Scientist: The binder covers a loop-rich surface of a TNase-like domain-containing protein from Conyzicola, where acidic side chains lie among aromatic and aliphatic ones.

The target sequence is: MFRMAALLAATALLSGCAQTPQSYAPEPGRVATPAITMPADAASATVNYVHDGDTLFITTPADPNLKVRLIGIDTPEVGDNLECYGDEATATLRELAPEGAPVFFKSDVEPLDQYGRSLLYLFTADGTSINLEMVARGAAEAVRIGQNDAYWDQLSSAESIAVESQAGIWGAC

The starting minibinder is: MHPDEFEAYAYYQAMLTTAENIEIAKKQGNKKKVARQKKKYKWLYKKFKKYYRRYQKYLRKQNQ

Here is the predicted structure of the unmutated complex.
Amino acid sequence: MFRMAALLAATALLSGCAQTPQSYAPEPGRVATPAITMPADAASATVNYVHDGDTLFITTPADPNLKVRLIGIDTPEVGDNLECYGDEATATLRELAPEGAPVFFKSDVEPLDQYGRSLLYLFTADGTSINLEMVARGAAEAVRIGQNDAYWDQLSSAESIAVESQAGIWGAC
Amino acid sequence: MHPDEFEAYAYYQAMLTTAENIEIAKKQGNKKKVARQKKKYKWLYKKFKKYYRRYQKYLRKQNQ
């Protein structure tokens, strides 16, 4: 029977000469689930065709054949410089963005690259982020390019999860 | 801007971006991503050299 445990809590050291600044950093391992919500002002288009895992053509009211480079992702090469998972990444984008399907799009701060490709985030009709889904499935690497980094944290987090689960590239290559 | 100068500049900027993503991948401990991004960098450097050399040849002709 020890009734003395309450007396030791009262002797907390208050030698308050100088205290180190207390960190307010979040707890380790508390990572928000990666999600990208379709913006309310995303514009509508239809898929024309998929060129490869990070490049496709869409039809908009202003341009019947707008060439799109998906922001923040980099997929393995196809064709003459074929890399592991290149054909699979292309097939994954075709599954998410089949020819004739409605898609929605939004630019970031840099709307065009030097070759006139539109730098875009794409969404399916049900609001799924195509850029994020490509990374989450391990069909693409997350990359940070220029000032178009609005969703870098989400893309990078989805990549880390894909790596840990050995999804796509990370299991097959 | 001369077309070869334009291409050389574009590939050079892509090399700088790829170098940054190599460093990000190293900090993440992602060896497969490091290897792939290094391969991309090497290919970009080859393309840069091609257009840089063509542009230098054009400049030498302009000085004749």

Colleague: The binder's first helix runs past target Gln114, Ile145 and Trp152, its connecting loop meets target Trp170, and its second helix faces target Asp74, Glu83, Glu141 and Glu159. All structures and changes in binding here are computed, not measured.

Scientist: Does binding go up, down or stay flat with Q37L+K39Y? In the second helix, Gln37 hydrogen-bonds to target Asp74 and Glu141, while Lys39 grazes Glu83.

Colleague: Sharply down, in the prediction, with no reliable bound arrangement. Leucine cannot donate those hydrogen bonds, a plausible cost, though either substitution could be responsible.

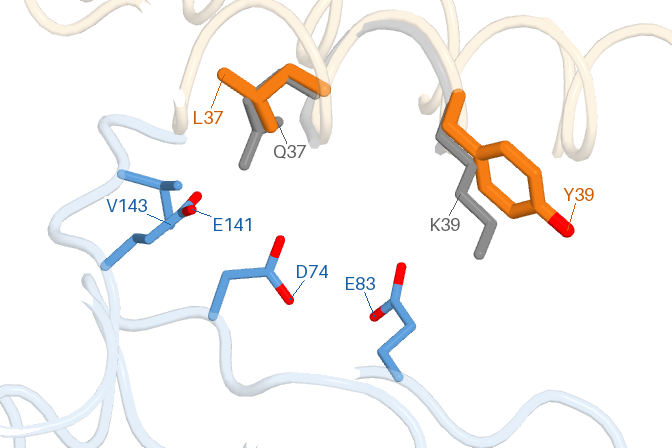
Q37L+K39Y overlaid near target Asp74, Glu83 and Glu141, with old side chains gray, new ones orange and target residues blue. Throughout, dashed lines are the polar contacts of just the one model drawn; the text counts only contacts that most of the models share.

Scientist: Does binding drop with E7P+A10G+N21K+N30H? In the first helix, Glu7 has no lasting contact, Ala10 meets target Gln114, and Asn21 meets Val143 and hydrogen-bonds to Arg144's backbone. Loop residue Asn30 rests on target Trp170.

Colleague: Yes, predicted binding falls steeply, and the binder's placement is uncertain. Proline and glycine may destabilize the helix.

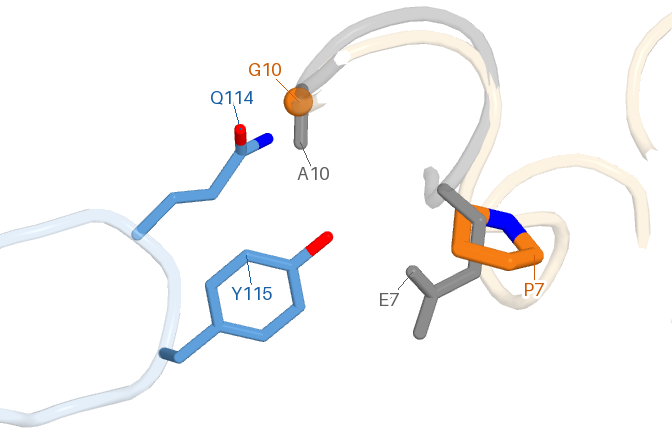
E7P+A10G overlaid near target Gln114 and Tyr115.

Scientist: How does N21F+R36T alter the interaction? Besides Asn21, it replaces second-helix Arg36, which forms salt bridges with target Asp74, Glu83 and Glu141.

Colleague: The modelled interaction is greatly diminished, without a dependable complex. Losing both Asn21's hydrogen bond and Arg36's charge may be too much.

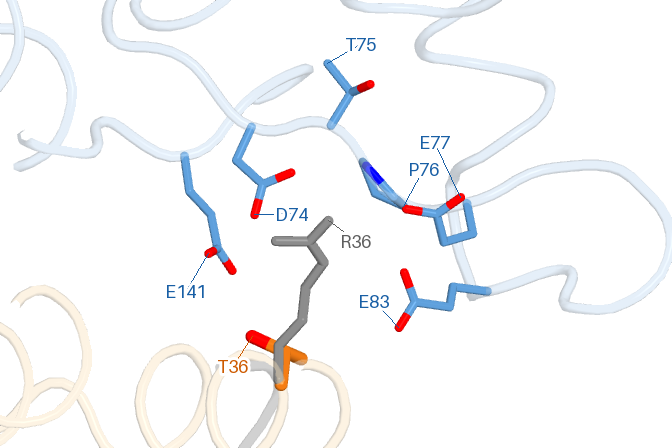
R36T overlaid near target Asp74, Glu83 and Glu141.

Scientist: Is N21Y+N30D stronger, weaker or unchanged? These asparagines touch target Val143, Arg144 and Trp170.

Colleague: Much weaker, by prediction, with no trustworthy placement. Tyrosine may crowd the target backbone, or aspartate may be repelled by the acidic surface.

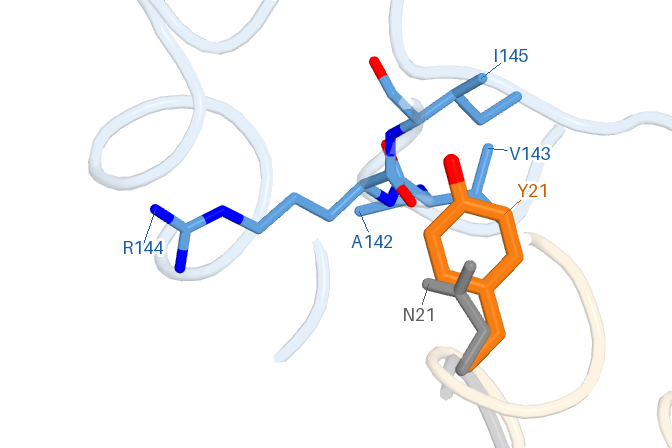
N21Y overlaid near target Val143 and Arg144.

Scientist: Is N21D+Q28K+R36Y+K39H worth making for tighter binding? Alongside Asn21 and Arg36, it replaces Gln28, which skims target Ser156 and Glu159, and Lys39, which skims Glu83.

Colleague: No, it is expected to bind far worse, and no clear complex emerges. Removing two positive charges from the second helix may hurt. The starting design stays.

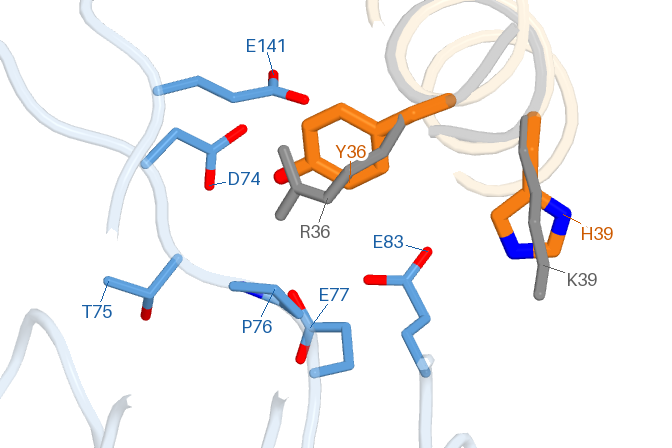
R36Y+K39H overlaid near target Asp74, Glu83 and Glu141.

Scientist: Does A10Y+W43N favor or disfavor binding? Ala10 sits against target Gln114, and second-helix Trp43 hardly reaches Asn81.

Colleague: It strongly favors predicted binding and becomes the best design so far. Tyr10 lies against target Gln114 and Tyr115, Asn43 has no lasting contact, and binder Ile24 gains Arg144. Broader packing may help, as may removing a bulky tryptophan.

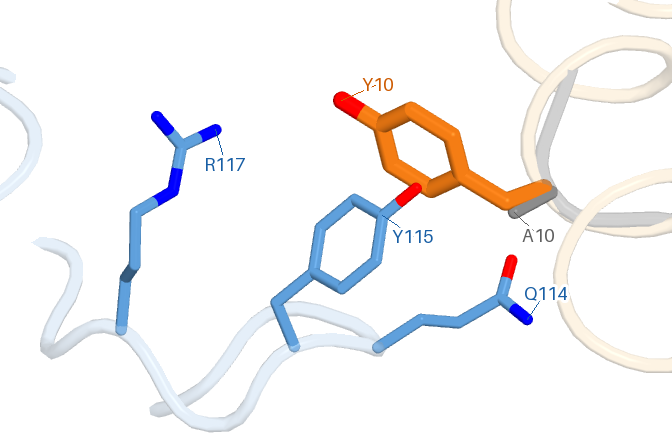
A10Y beside target Gln114, Tyr115 and Arg117.

Scientist: On that design, is E7N+Y9A+K33E+K40Q up, down or flat? Glu7 hydrogen-bonds to target Tyr115, and Tyr9 touches Gln114. Second-helix Lys33 and Lys40 pair with target Glu159 and Asp74, respectively.

Colleague: Far down, as computed, with no settled arrangement. The likely cost is losing both salt bridges while putting a negative charge among acids.

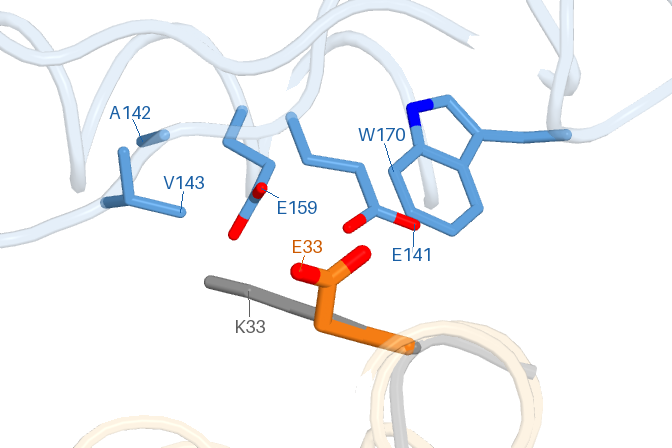
K33E overlaid near target Glu141, Glu159 and Trp170.

Scientist: Does binding fall with Y10A+Y11K+A14D+N43R? Tyr10 contacts target Gln114 and Tyr115, Tyr11 grazes Tyr115, and Ala14 and Asn43 lack steady partners.

Colleague: No, predicted binding rises, making this the best design so far. Asp14 hydrogen-bonds to target Gln114 and Tyr115, Lys11 to Tyr115, and Ala10's backbone to Gln114. Arg43 meets target Asn81 and forms a salt bridge with Glu83. These polar contacts probably outweigh those lost by binder Phe6 and Glu7, though no substitution earns sole credit.

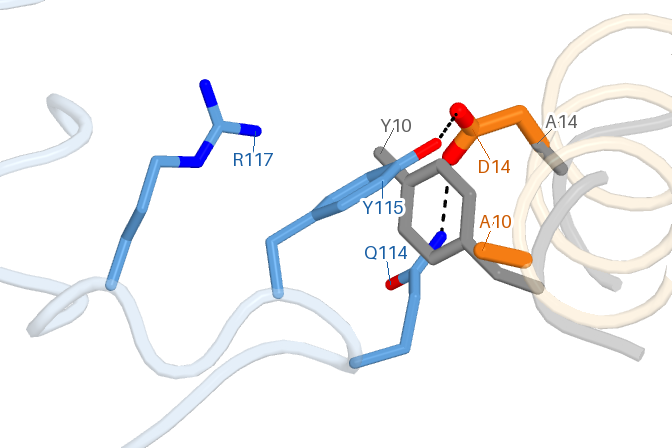
Y10A+A14D beside target Gln114, Tyr115 and Arg117.

Scientist: What does adding F6Y+I24V do? In the first helix, Phe6 brushes target Gln114 and Tyr115, and Ile24 leans on Arg144 and Trp152.

Colleague: It leaves the modelled interaction about unaltered and is not kept. Tyr6 hydrogen-bonds to target Gln114's backbone, while the smaller Val24 retains only Trp152, so gain and loss may cancel.

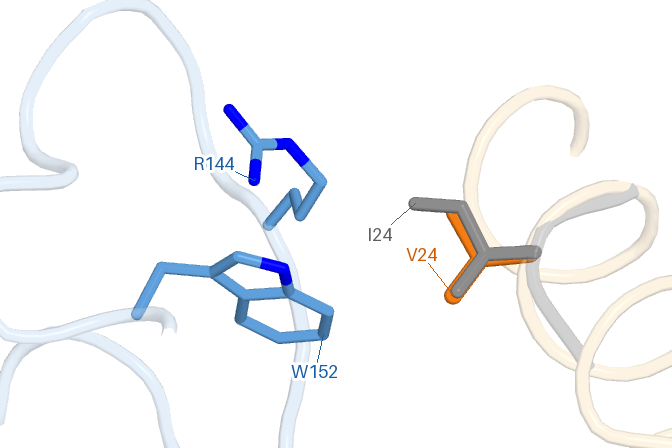
I24V beside target Arg144 and Trp152.

Scientist: Stronger, weaker or unchanged for F6D+A10V+K33T+R36K? Phe6 and Ala10 face target Gln114 and Tyr115, while Lys33 and Arg36 engage the acids.

Colleague: A much weaker predicted binder, lacking a reliable placement. Threonine cannot replace Lys33's salt bridge, one possible cause among several.

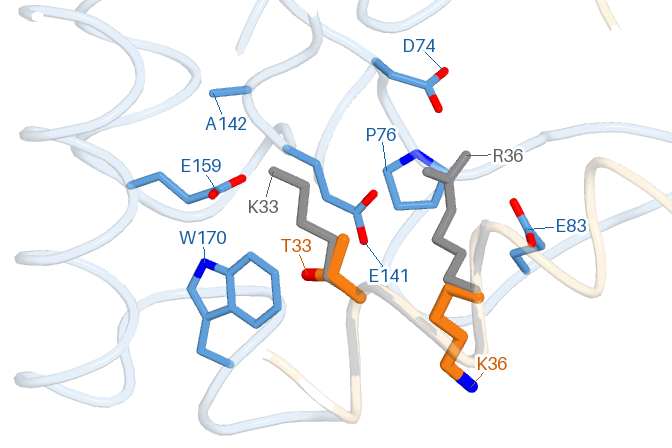
K33T+R36K overlaid near target Asp74, Glu141 and Glu159.

Scientist: Would F6Q+A10H+N21G+R36N be worth synthesizing? It again changes Phe6, Ala10 and Arg36, plus Asn21, the partner of target Val143 and Arg144.

Colleague: No, it is predicted to bind worse. The binder shifts, Gln6 and Gly21 make no steady contact, and Asn36 only hydrogen-bonds to target Glu141. His10 still engages target Gln114 and Tyr115, so the combined losses elsewhere may be responsible.

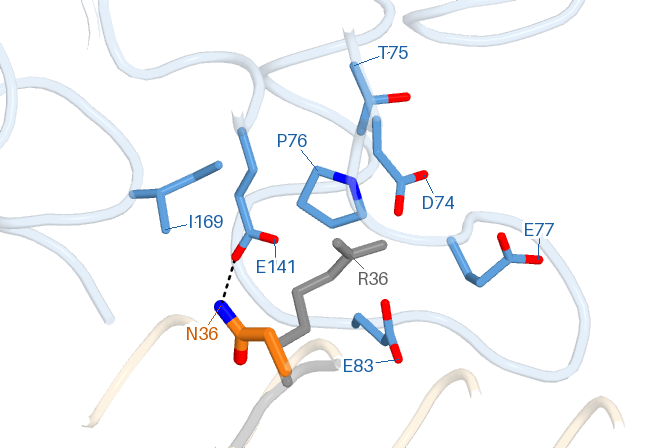
R36N beside target Asp74, Glu83 and Glu141.

Scientist: Does K11L+Q13R+N30D+K32S favor or disfavor binding? Lys11 hydrogen-bonds to target Tyr115 and Gln13 grazes Gln114. Asn30 and Lys32 rest on target Trp170, with Lys32 also bonding to its backbone.

Colleague: It strongly disfavors modelled binding. Arg13 meets target Gln114, but the binder moves, Leu11 loses the hydrogen bond and Ser32 loses contact. Asp30 approaches target Glu159, suggesting repulsion on top of a loosened hold on Trp170.

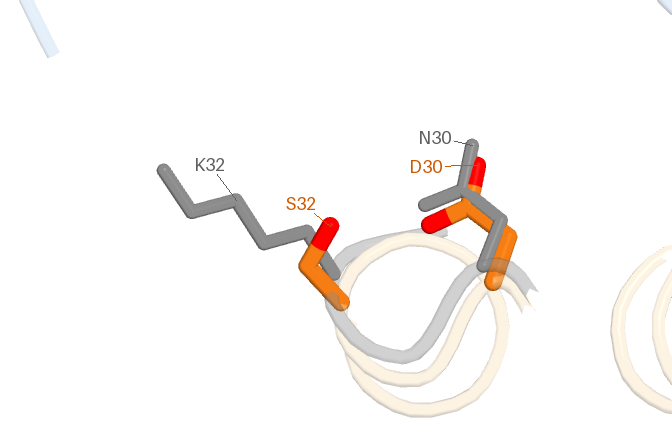
N30D+K32S, with the old binder overlaid on the new pose and no target residue near enough to draw.

Scientist: Up, down or flat for K11R+R36N? Lys11 bonds to target Tyr115, and Arg36 bridges Asp74, Glu83 and Glu141.

Colleague: Essentially flat in the prediction, so it is not kept. Arg11 bonds to and lies against target Tyr115, Asn36 bonds to Glu141, and binder Lys40 and Arg43 gain packing. Arg36 is apparently replaceable here, which cautions against blaming it alone for earlier losses.

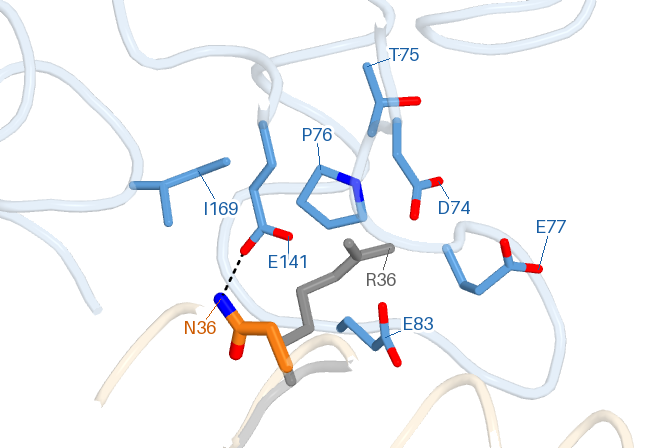
R36N beside target Asp74, Glu77, Glu83 and Glu141.

Scientist: Does binding decline with F6Y+A10R+K11R+R36L? The first three positions face target Gln114 or Tyr115, and Arg36 faces the acids.

Colleague: Yes, computed binding declines. Tyr6 and Arg10 hydrogen-bond to target Gln114, but the binder shifts, Arg11 scarcely reaches Tyr115, and Asn30 leaves Trp170. Leu36 touches target Glu141 without bonding, probably a poor match for a carboxylate.

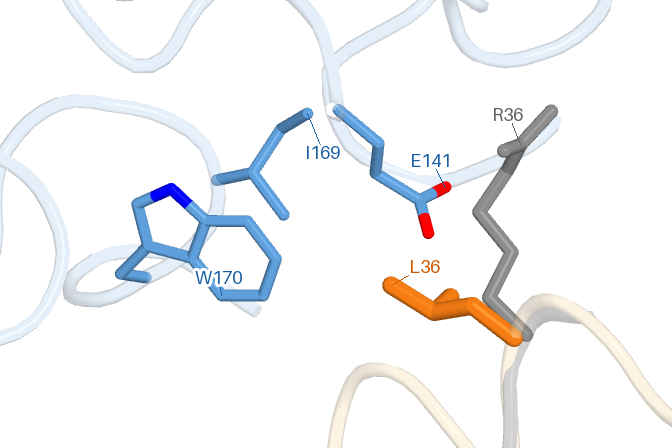
R36L overlaid near target Glu141, Ile169 and Trp170.

Scientist: How does T17F+R43H change the interaction? First-helix Thr17 rests on target Ile145, and Arg43 contacts Asn81 and Glu83.

Colleague: The predicted interaction is about the same, and the mutant is set aside. Phe17 still meets target Ile145, while His43 has no steady partner. Either Arg43's salt bridge matters little or the larger ring compensates.

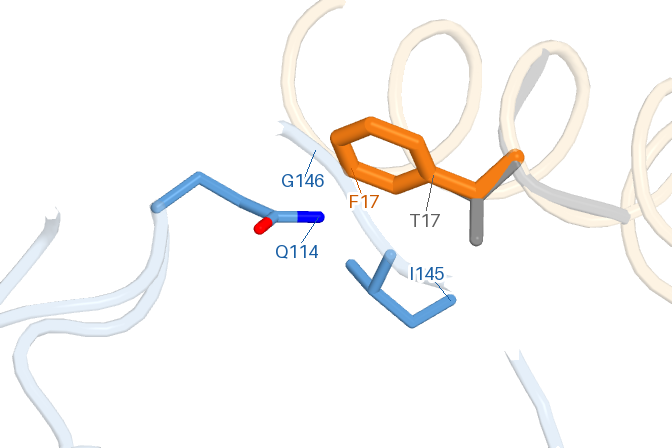
T17F overlaid near target Gln114, Ile145 and Gly146.

Scientist: Where does A10H+Q13R+E20K+R43N belong: stronger, weaker or unchanged? Ala10 bonds to target Gln114, Gln13 and Glu20 graze Gln114 and Arg144 respectively, and Arg43 pairs with Glu83.

Colleague: Far weaker, as modelled. His10 touches target Gln114 without the backbone bond, Lys20 and Asn43 lack steady contacts, and binder Arg36 loses Asp74 as the complex shifts. Added positive charge near target Arg144 might contribute.

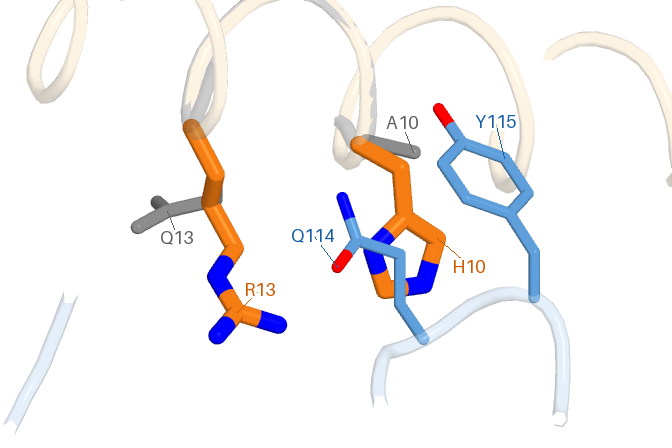
A10H+Q13R overlaid near target Gln114 and Tyr115.

Scientist: Is D14Q+R36H worth making? Asp14 hydrogen-bonds to target Gln114 and Tyr115, and Arg36 pairs with the acids.

Colleague: No, expected binding is far worse. The binder shifts, Gln14 bonds only to target Tyr115, and Ala10 loses its bond to Gln114. His36 still bonds to target Glu83 and Glu141, so losing the short, charged Asp14 may matter more.

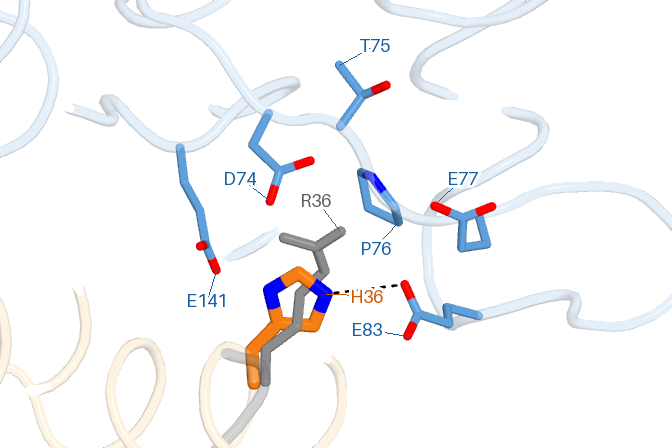
R36H beside target Asp74, Glu83 and Glu141.

Scientist: Does D14V+N30S help or hinder binding? Asp14 holds target Gln114 and Tyr115, and Asn30 touches Trp170.

Colleague: It greatly hinders predicted binding. In a shifted complex, Val14 meets target Val143 instead, Ser30 loses contact, and binder Lys32 and Lys33 stop packing against Trp170. Both ends of the interface seem to loosen.

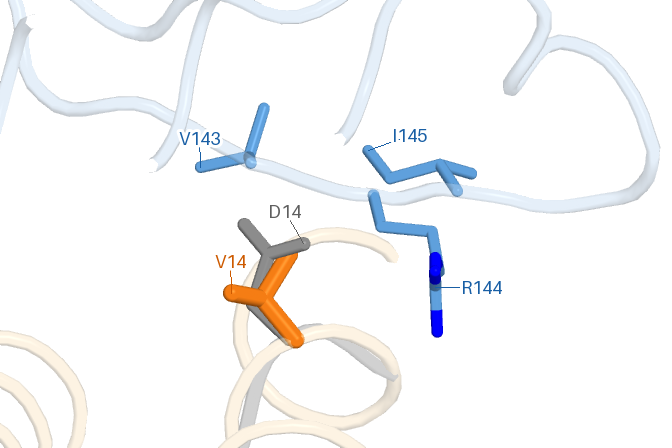
D14V overlaid near target Val143, Arg144 and Ile145.

Scientist: Which design is best overall?

Colleague: The mutant that differs from the start by Y11K+A14D+W43R, with position 10 back to alanine. Its predicted binding is far better than the start's, and its interface is confidently modelled.

Its sequence is: MHPDEFEAYAKYQDMLTTAENIEIAKKQGNKKKVARQKKKYKRLYKKFKKYYRRYQKYLRKQNQ

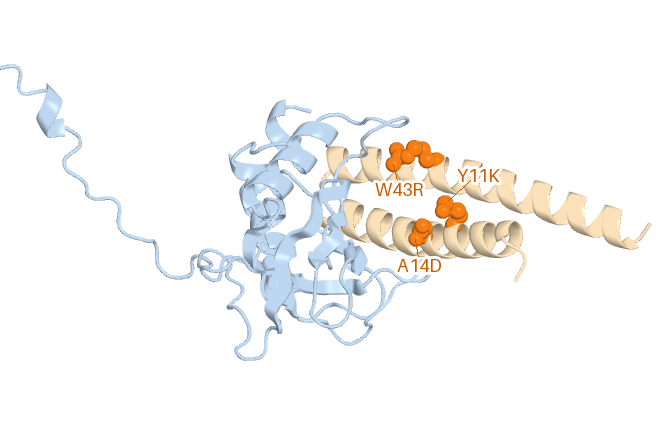
The final complex, with the target pale blue, the binder pale orange and side chains differing from the start as orange spheres.

Scientist: So what does this target want from a binder?

Colleague: The predictions favor hydrogen bonds to target Gln114 and Tyr115, from aspartate at binder position 14 and lysine or arginine at 11. Further along that helix, they favor Asn21 against the target backbone and packing side chains at 17 and 24, where size seems flexible.

They also favor binder Asn30, Lys32 and Lys33 around target Trp170, and positive or hydrogen-donating side chains at 33, 36, 37 and 40 facing the acids. Arg36 and Arg43 suit that patch, though each is replaceable in some combinations.

Because substitutions come in groups, the warnings are inferences: avoid acids at 30 and 33, hydrophobic replacements at 14, 21, 36 and 37, and proline or glycine within the first helix.